# Reshaping a minibinder for Thoeris ThsB

We begin with a 63-residue minibinder that lays its strands and loops against helices and loops of our target, the Thoeris protein ThsB, which contains a TIR-like domain. Every structure and outcome here is computed rather than measured.

The target sequence: MKRNVFYSFHFGKDVLRVQQIRNMGVIDGDEPVSPNHWEEIKRSEEGVKRWITENLKRKTCLVVLIGEETASRKWVKFEIMKAWELGIPVVGVRIHNLKCPNAGTGAYGLNPFDYVTLKRANGTVYSPRVYDPRADDAYGSIKANLPAWIETAIKECA

The starting binder: SKMRLRAAVYSTKKKYYVGLFDRDNDDLEIAYHPYDKKTFTKKDLERFLRKLKRKYDLEILRG

The predicted pose of the binder on its target:
Amino acid sequence: MKRNVFYSFHFGKDVLRVQQIRNMGVIDGDEPVSPNHWEEIKRSEEGVKRWITENLKRKTCLVVLIGEETASRKWVKFEIMKAWELGIPVVGVRIHNLKCPNAGTGAYGLNPFDYVTLKRANGTVYSPRVYDPRADDAYGSIKANLPAWIETAIKECA
Amino acid sequence: SKMRLRAAVYSTKKKYYVGLFDRDNDDLEIAYHPYDKKTFTKKDLERFLRKLKRKYDLEILRG
Repeated sequence: MKRNVFYSFHFGKDVLRVQQIRNMGVIDGDEPVSPNHWEEIKRSEEGVKRWITENLKRKTCLVVLIGEETASRKWVKFEIMKAWELGIPVVGVRIHNLKCPNAGTGAYGLNPFDYVTLKRANGTVYSPRVYDPRADDAYGSIKANLPAWIETAIKECA
Repeated sequence: SKMRLRAAVYSTKKKYYVGLFDRDNDDLEIAYHPYDKKTFTKKDLERFLRKLKRKYDLEILRG
């Protein structure tokens, strides 16, 4: 069964790596997101937060694709914290070893989960799993394992 | 003043993919859509991008 996933990633360094993952066909695709109301939504930070929140509500898992600068991305902490608040599983996948057509592999980046605190209802802290695909075949490793990594996150959040 | 967007265009053997990002919100992704090359040609893609460029302040990144 394919899962409907919210991908969190840094555009400037990783967009072409992210495209490889979306095109693997092992995860159900995103619903089309129409920009026709975006101009109104973007007028306030709270509008953007609501829009992100409604997107997350339609997903079964947040997958943070961790490249060189992902941890410094403006919205990444909000996406992680909001997903957790909504009961949506969170998992990280490092993508720096996916070869970018223009630049090859990237640098190992900071873990964005180190910059948030996710608490369970009983007050204990949860640390989302971060998977580091094989450096010598990052594409093959992600393609083979991403569905299982998502299922693990779902079971652990349940 | 037009909304400042970025389109990231990626092509495989079978599909075009277009992502739209808001340059004034740290390139937050606001739309992502696959187009099947059987029904969406290169001419269709370029026409779509030209329509976006007329409506928005658009930068295009091609992979």

The binder touches three main patches. At the first, its Leu28 and Ile30 rest against the target's Trp38 and Trp51, while its Asp22 hydrogen-bonds to Trp38 and pairs with target Lys42. At the second, binder Arg6, Ala8, Phe21, Asp27 and Leu61 gather around target Phe11. The third is more polar: binder tyrosines meet the target's Gln19 and Asn23, and binder Glu29 forms a salt bridge with target Arg22.

## 1. D27Y and E29Y

Relative to the starting design, the binder with D27Y and E29Y is predicted to bind worse. Position 27 leaves target Phe11, and position 29 gives up its salt bridge to target Arg22. The binder settles into a different pose, where Tyr29 only grazes the target's Met81 and Thr117. We keep the starting design.

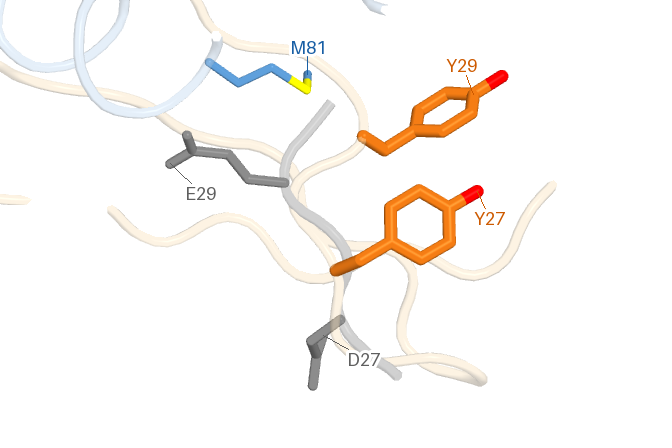
D27Y and E29Y near target Met81, with the old binder laid onto the new pose; old side chains are gray, new ones orange and target residues blue. Throughout, dashed lines are the polar contacts of just the one model drawn; only those that persist from model to model count as bonds in the text.

## 2. Y17L and N25F

Y17L and N25F produce about the same predicted binding as the starting design. Leu17 touches the target's Gln19 and Asn23 but lacks tyrosine's hydrogen bond to Asn23. Phe25 lies against target Trp38, Lys42 and Val48, which asparagine only brushes, and makes a backbone hydrogen bond to target Trp75. Gains and losses may cancel, and neither substitution is kept.

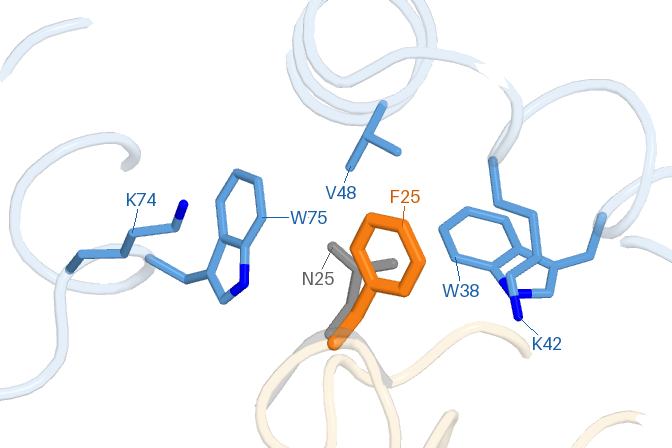
N25F among target Trp38, Lys42, Val48, Lys74 and Trp75.

## 3. D22Y and N25D

Computationally, the binder carrying D22Y and N25D binds far less favorably than the starting design. No reliable pose emerges, so we reason from what is removed. Tyrosine cannot replace Asp22's salt bridge to target Lys42, and may be too bulky beside target Trp38, though the new charge at binder position 25 could also contribute.

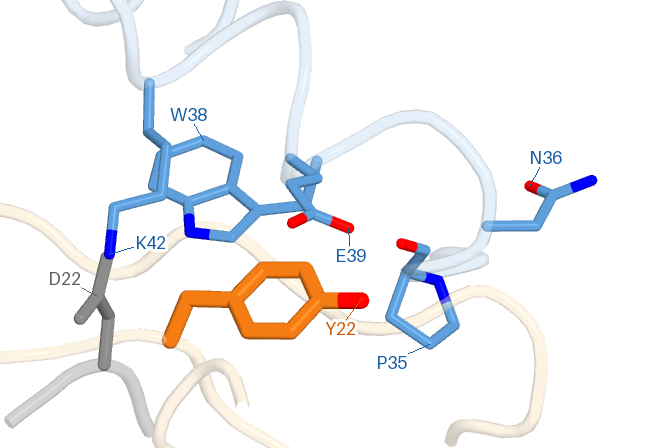
D22Y laid onto the earlier design's pose, with target Pro35, Asn36, Trp38, Glu39 and Lys42.

## 4. A8V and F21I

With A8V and F21I in place, the target is predicted to be engaged worse than by the starting design. Binder Phe21 spans the target's Phe9, Phe11 and Val15, whereas isoleucine reaches only Phe11. Position 8 shifts from target Phe11 to Val15. This patch may prefer a broad ring to short, branched side chains.

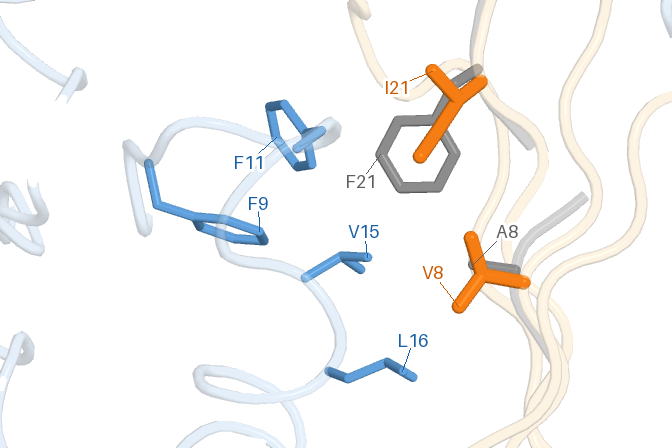
F21I and A8V beside target Phe9, Phe11, Val15 and Leu16.

## 5. D27N and L28I

Relative to the starting design, the D27N and L28I variant is expected to bind worse. Asn27 still touches target Phe11. Ile28 keeps the target's Trp38, Trp51 and Ile52 but loses Trp75. Leucine's shape may fit here better than its isomer's, although we cannot separate that from the charge lost at position 27.

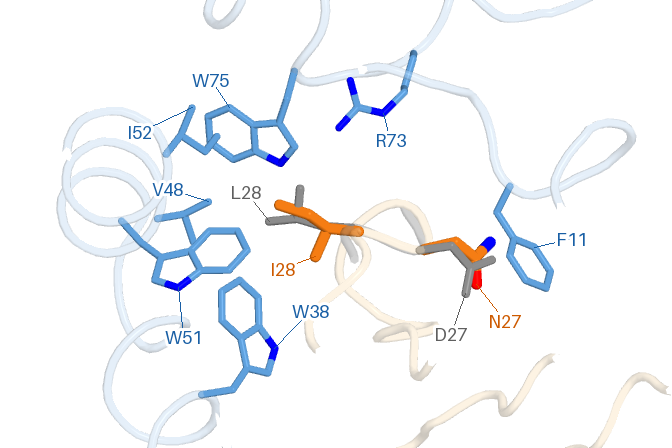
L28I and D27N with target Phe11, Trp38, Val48, Trp51, Ile52, Arg73 and Trp75.

## 6. R6L and L28V

R6L and L28V produce much looser predicted binding than the starting design. The binder can no longer be placed with confidence. Valine is shorter than leucine and may fail to span the target's tryptophans, which would fit the previous step. Replacing binder Arg6, next to target Phe11, may matter too.

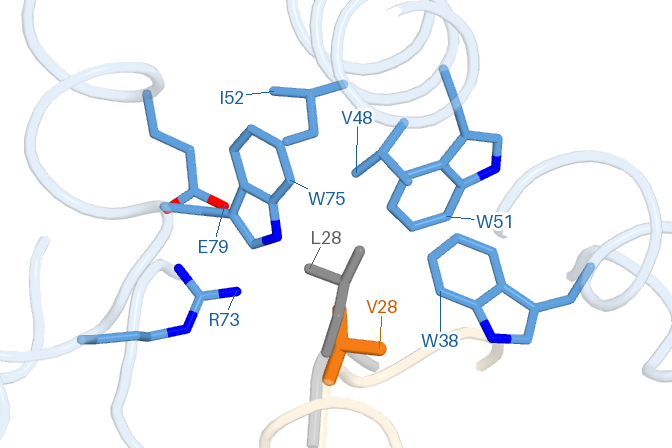
L28V with target Trp38, Val48, Trp51, Ile52, Arg73, Trp75 and Glu79.

## 7. A8F and Y32R

Computationally, the binder carrying A8F and Y32R binds more favorably than the starting design. Where Ala8 touches only target Phe11, Phe8 also reaches Val15, Leu16 and Gln19, plausibly burying more nonpolar surface. Arg32 trades a hydrogen bond to target Gln19 for a salt bridge to target Asp30, though it sits near the like charge of target Arg22. Binder Tyr17 also lets go of target Asn23. Either substitution could drive the gain, and we carry both forward as the best design so far.

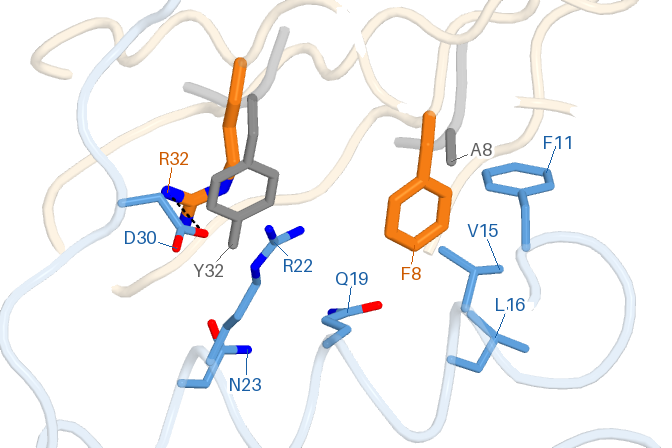
Y32R and A8F with target Phe11, Val15, Leu16, Gln19, Arg22, Asn23 and Asp30.

## 8. D27Y and E29Y

With D27Y and E29Y on this new background, predicted engagement is far worse than for the best design so far. This time there is no dependable pose. The pair again removes the acid that meets target Arg22, a possible cause, but it also alters a neighbor of target Phe11.

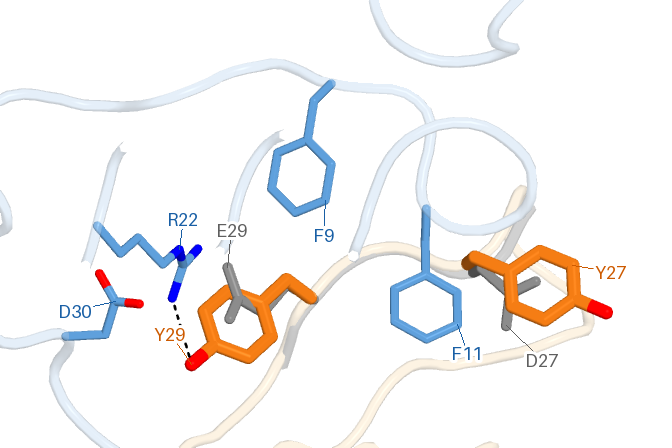
E29Y and D27Y with target Phe9, Phe11, Arg22 and Asp30.

## 9. S11R and G19D

Relative to the best design so far, the S11R and G19D variant is predicted to bind about the same. Neither original residue has a steady target contact. Arg11 merely skims target Asn23, and Asp19 skims target Arg22, perhaps too lightly to matter. We keep neither.

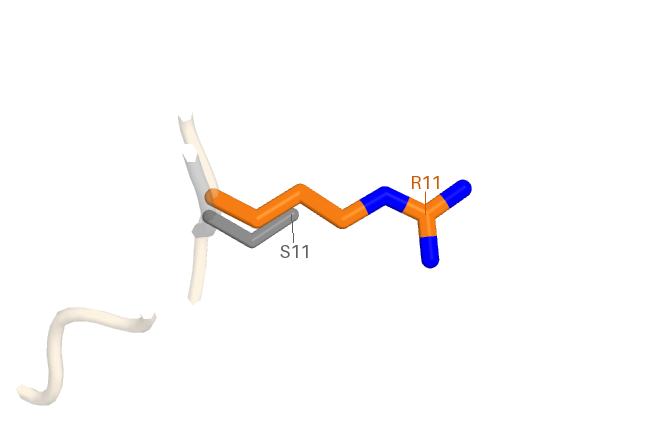
S11R, with no target residue close enough to draw.

## 10. E29Y and L61K

E29Y and L61K produce looser modelled binding than the best design so far. Tyr29 leans on target Arg22 but cannot pair with its charge. Lys61 keeps target Phe11 and adds Val15, and binder Asp24 gains a salt bridge to target Lys42. These additions apparently do not make up for the missing glutamate, and a charge in the nonpolar patch may carry its own cost.

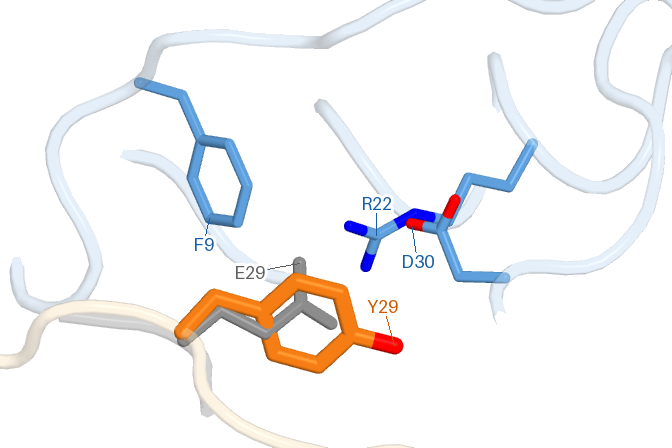
E29Y beside target Phe9, Arg22 and Asp30.

## 11. G19D and E29Y

Computationally, the binder carrying G19D and E29Y binds far less favorably than the best design so far. Notice that Asp19 takes over the salt bridge to target Arg22, while Tyr29 rests against target Arg22 and Asp30. So pairing the arginine seems insufficient: either the acid's location matters, or tyrosine itself fits poorly.

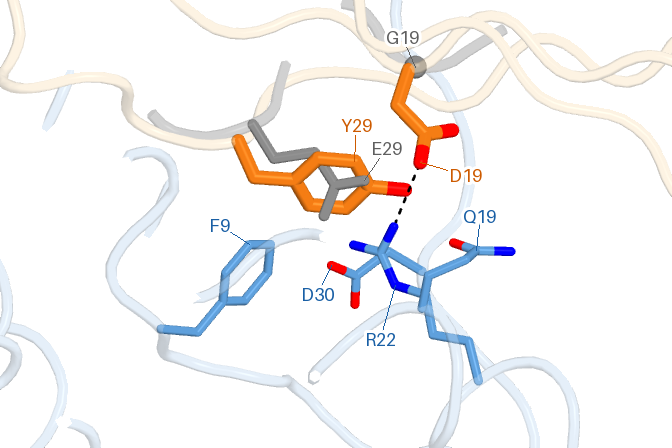
E29Y and G19D with target Phe9, Gln19, Arg22 and Asp30.

## 12. E59K and R62W

With E59K and R62W in place, the target is predicted to be engaged better than by the best design so far. Both positions lie on the binder's fourth strand, with no steady target contact before or after. Binder Asp24 gains a salt bridge to target Lys42, but it does so in the two preceding losses as well, so the contacts do not explain this result. Both substitutions go forward.

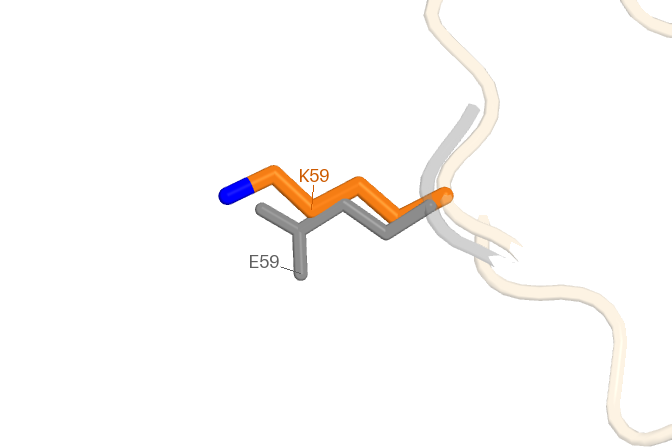
E59K, with no target residue close enough to draw.

## 13. M3I and D22N

Relative to the best design so far, the M3I and D22N variant is expected to bind far worse. Met3 covers the target's Trp38, Glu39 and Lys42, whereas Ile3 meets only Ile41. Neutral Asn22 loses both the salt bridge to target Lys42 and the hydrogen bond to Trp38. Binder Leu28 also slips off target Trp38 and Trp75, suggesting that one or both original residues help seat this whole region.

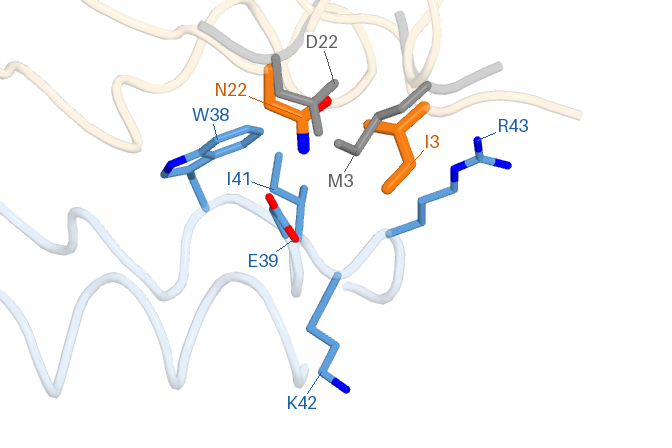
M3I and D22N with target Trp38, Glu39, Ile41, Lys42 and Arg43.

## 14. R6Q and D27Y

R6Q and D27Y produce tighter predicted binding than the best design so far. Both positions still touch target Phe11, but now without charges, and an aromatic ring plausibly suits that neighbor better than a carboxylate does. Binder Tyr10 picks up target Asn23. The salt bridges from binder Asp24 to target Lys42 and from binder Arg32 to target Asp30 disappear, so neither looks essential. We keep both substitutions, and suspicion for steps 1 and 8 shifts toward E29Y.

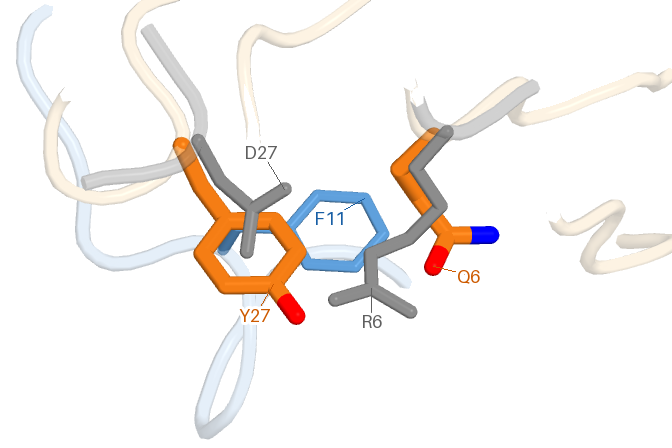
R6Q and D27Y around target Phe11.

## 15. S11R and E29Y

Computationally, the binder carrying S11R and E29Y binds far less favorably than the best design so far. Arg11 makes no lasting contact, Tyr29 touches target Arg22 without a salt bridge, and binder Tyr10 loses target Asn23. Since S11R belongs to a neutral pair in step 9, E29Y is the likelier cause.

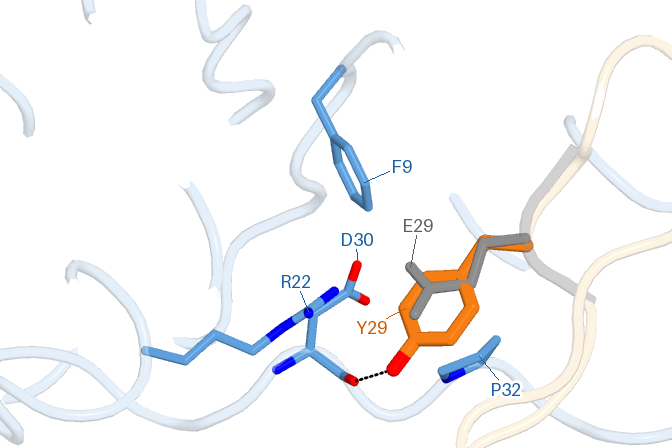
E29Y with target Phe9, Arg22, Asp30 and Pro32.

## 16. E29Y and L61K

With E29Y and L61K in place, modelled engagement is far worse than for the best design so far. Tyr29 spreads over the target's Phe9, Arg22 and Glu31, and Lys61 extends from target Phe11 to Val15 and Leu16. Yet position 29's salt bridge is gone, and binder Arg32 no longer rests on target Arg22. Wider contact seems a poor exchange for matched chemistry.

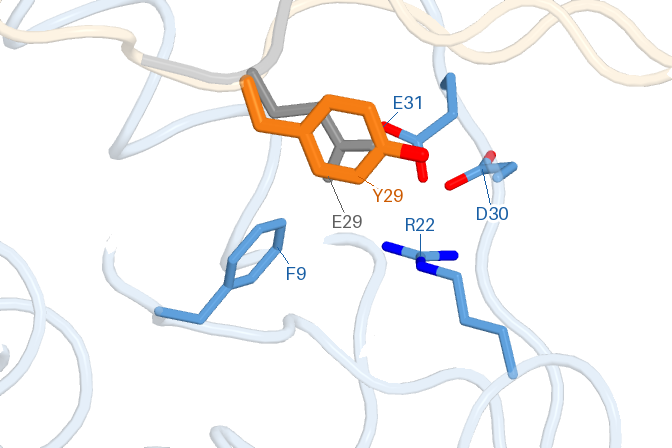
E29Y with target Phe9, Arg22, Asp30 and Glu31.

## 17. E29Y and Y35K

Relative to the best design so far, the E29Y and Y35K variant is predicted to bind far worse. We have no trustworthy pose to inspect. Binder Tyr35 has no steady target contact to lose, which points again to Glu29, although changing the third strand could also disturb the binder's own fold.

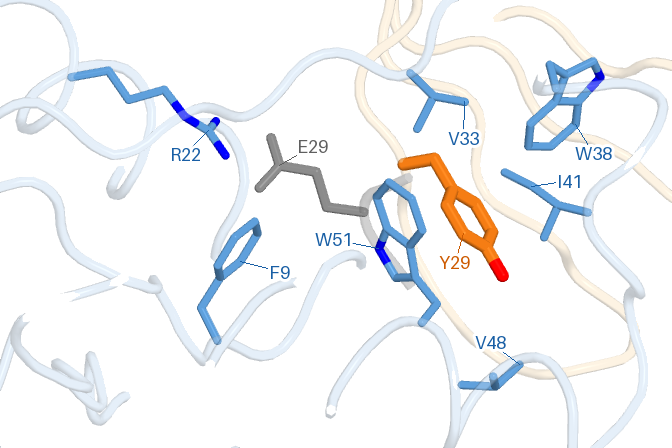
E29Y with target Phe9, Arg22, Val33, Trp38, Ile41, Val48 and Trp51.

## 18. G19D and E29Y

G19D and E29Y produce much looser computed binding than the best design so far. Asp19 again pairs with target Arg22, while Tyr29 lies against target Asp30. Binder Tyr10 and Arg32 lose their packing against target Asn23 and Arg22, respectively. As in step 11, the relocated acid does not appear to stand in for Glu29.

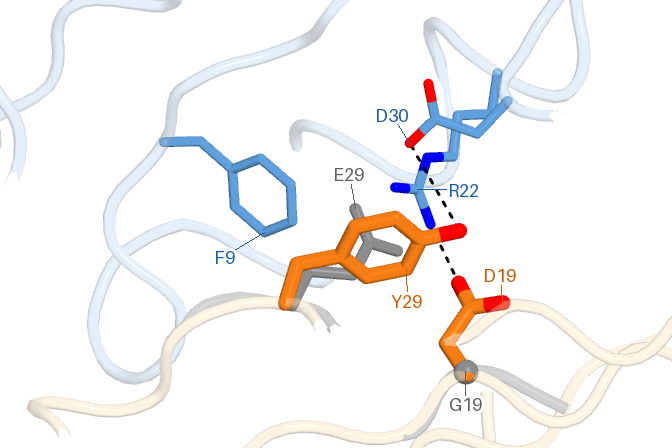
E29Y and G19D with target Phe9, Arg22 and Asp30.

## 19. S11R and G19D

Computationally, the binder carrying S11R and G19D binds comparably to the best design so far. Arg11, like serine, only brushes target Asn23. Asp19 forms a salt bridge to target Arg22, perhaps redundant with binder Glu29 present. We keep neither, but their tolerance further implicates E29Y in steps 15 and 18.

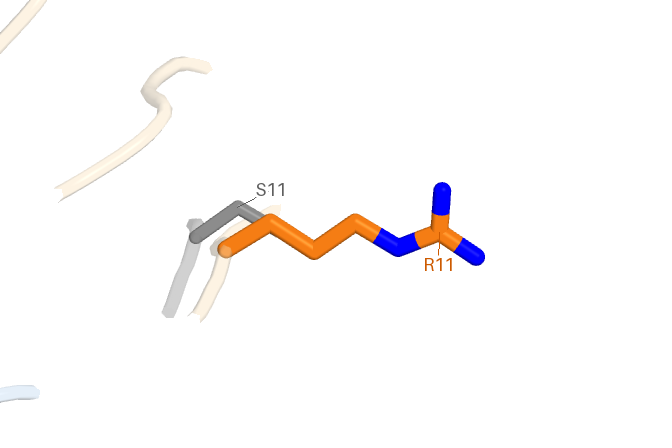
S11R, with no target residue near enough to show.

## The final design and what ThsB asks of it

The best design overall comes from step 14 and carries R6Q, A8F, D27Y, Y32R, E59K and R62W. It is predicted to bind far better than the start, with a confidently modelled interface.

Its sequence: SKMRLQAFVYSTKKKYYVGLFDRDNDYLEIARHPYDKKTFTKKDLERFLRKLKRKYDLKILWG

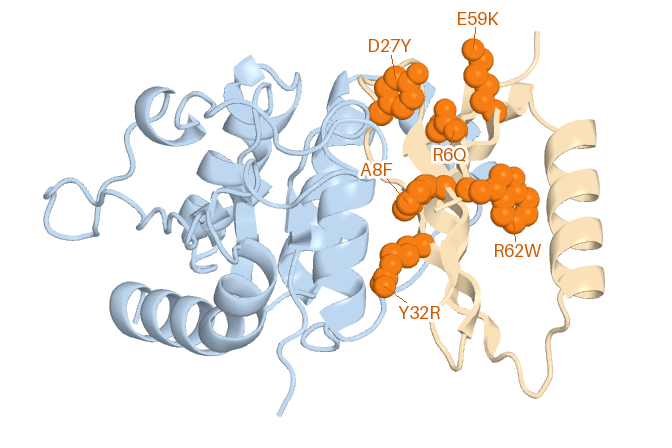
The whole final complex, with the target pale blue, the binder pale orange and side chains that differ from the start as orange spheres.

So what do the predictions favor? Substitutions come in pairs here, so each lesson about a single position is an inference. Around the target's Phe11 and Val15, the predictions favor aromatic and uncharged binder residues: Phe8, Phe21 and Tyr27, alongside Gln6 and Leu61. Variants with isoleucine at 21 or lysine at 61 are predicted to fare worse.

Around target Trp38, the predictions favor keeping the binder's Met3, Leu28 and Ile30 for nonpolar packing, with its Asp22 supplying a hydrogen bond and a charge for target Lys42. They disfavor variants with beta-branched residues at binder positions 3 or 28, or without the acid at 22.

Finally, opposite target Arg22, the predictions favor glutamate at binder position 29. Every variant with tyrosine there is predicted to fare worse, even when another acid reaches the same arginine.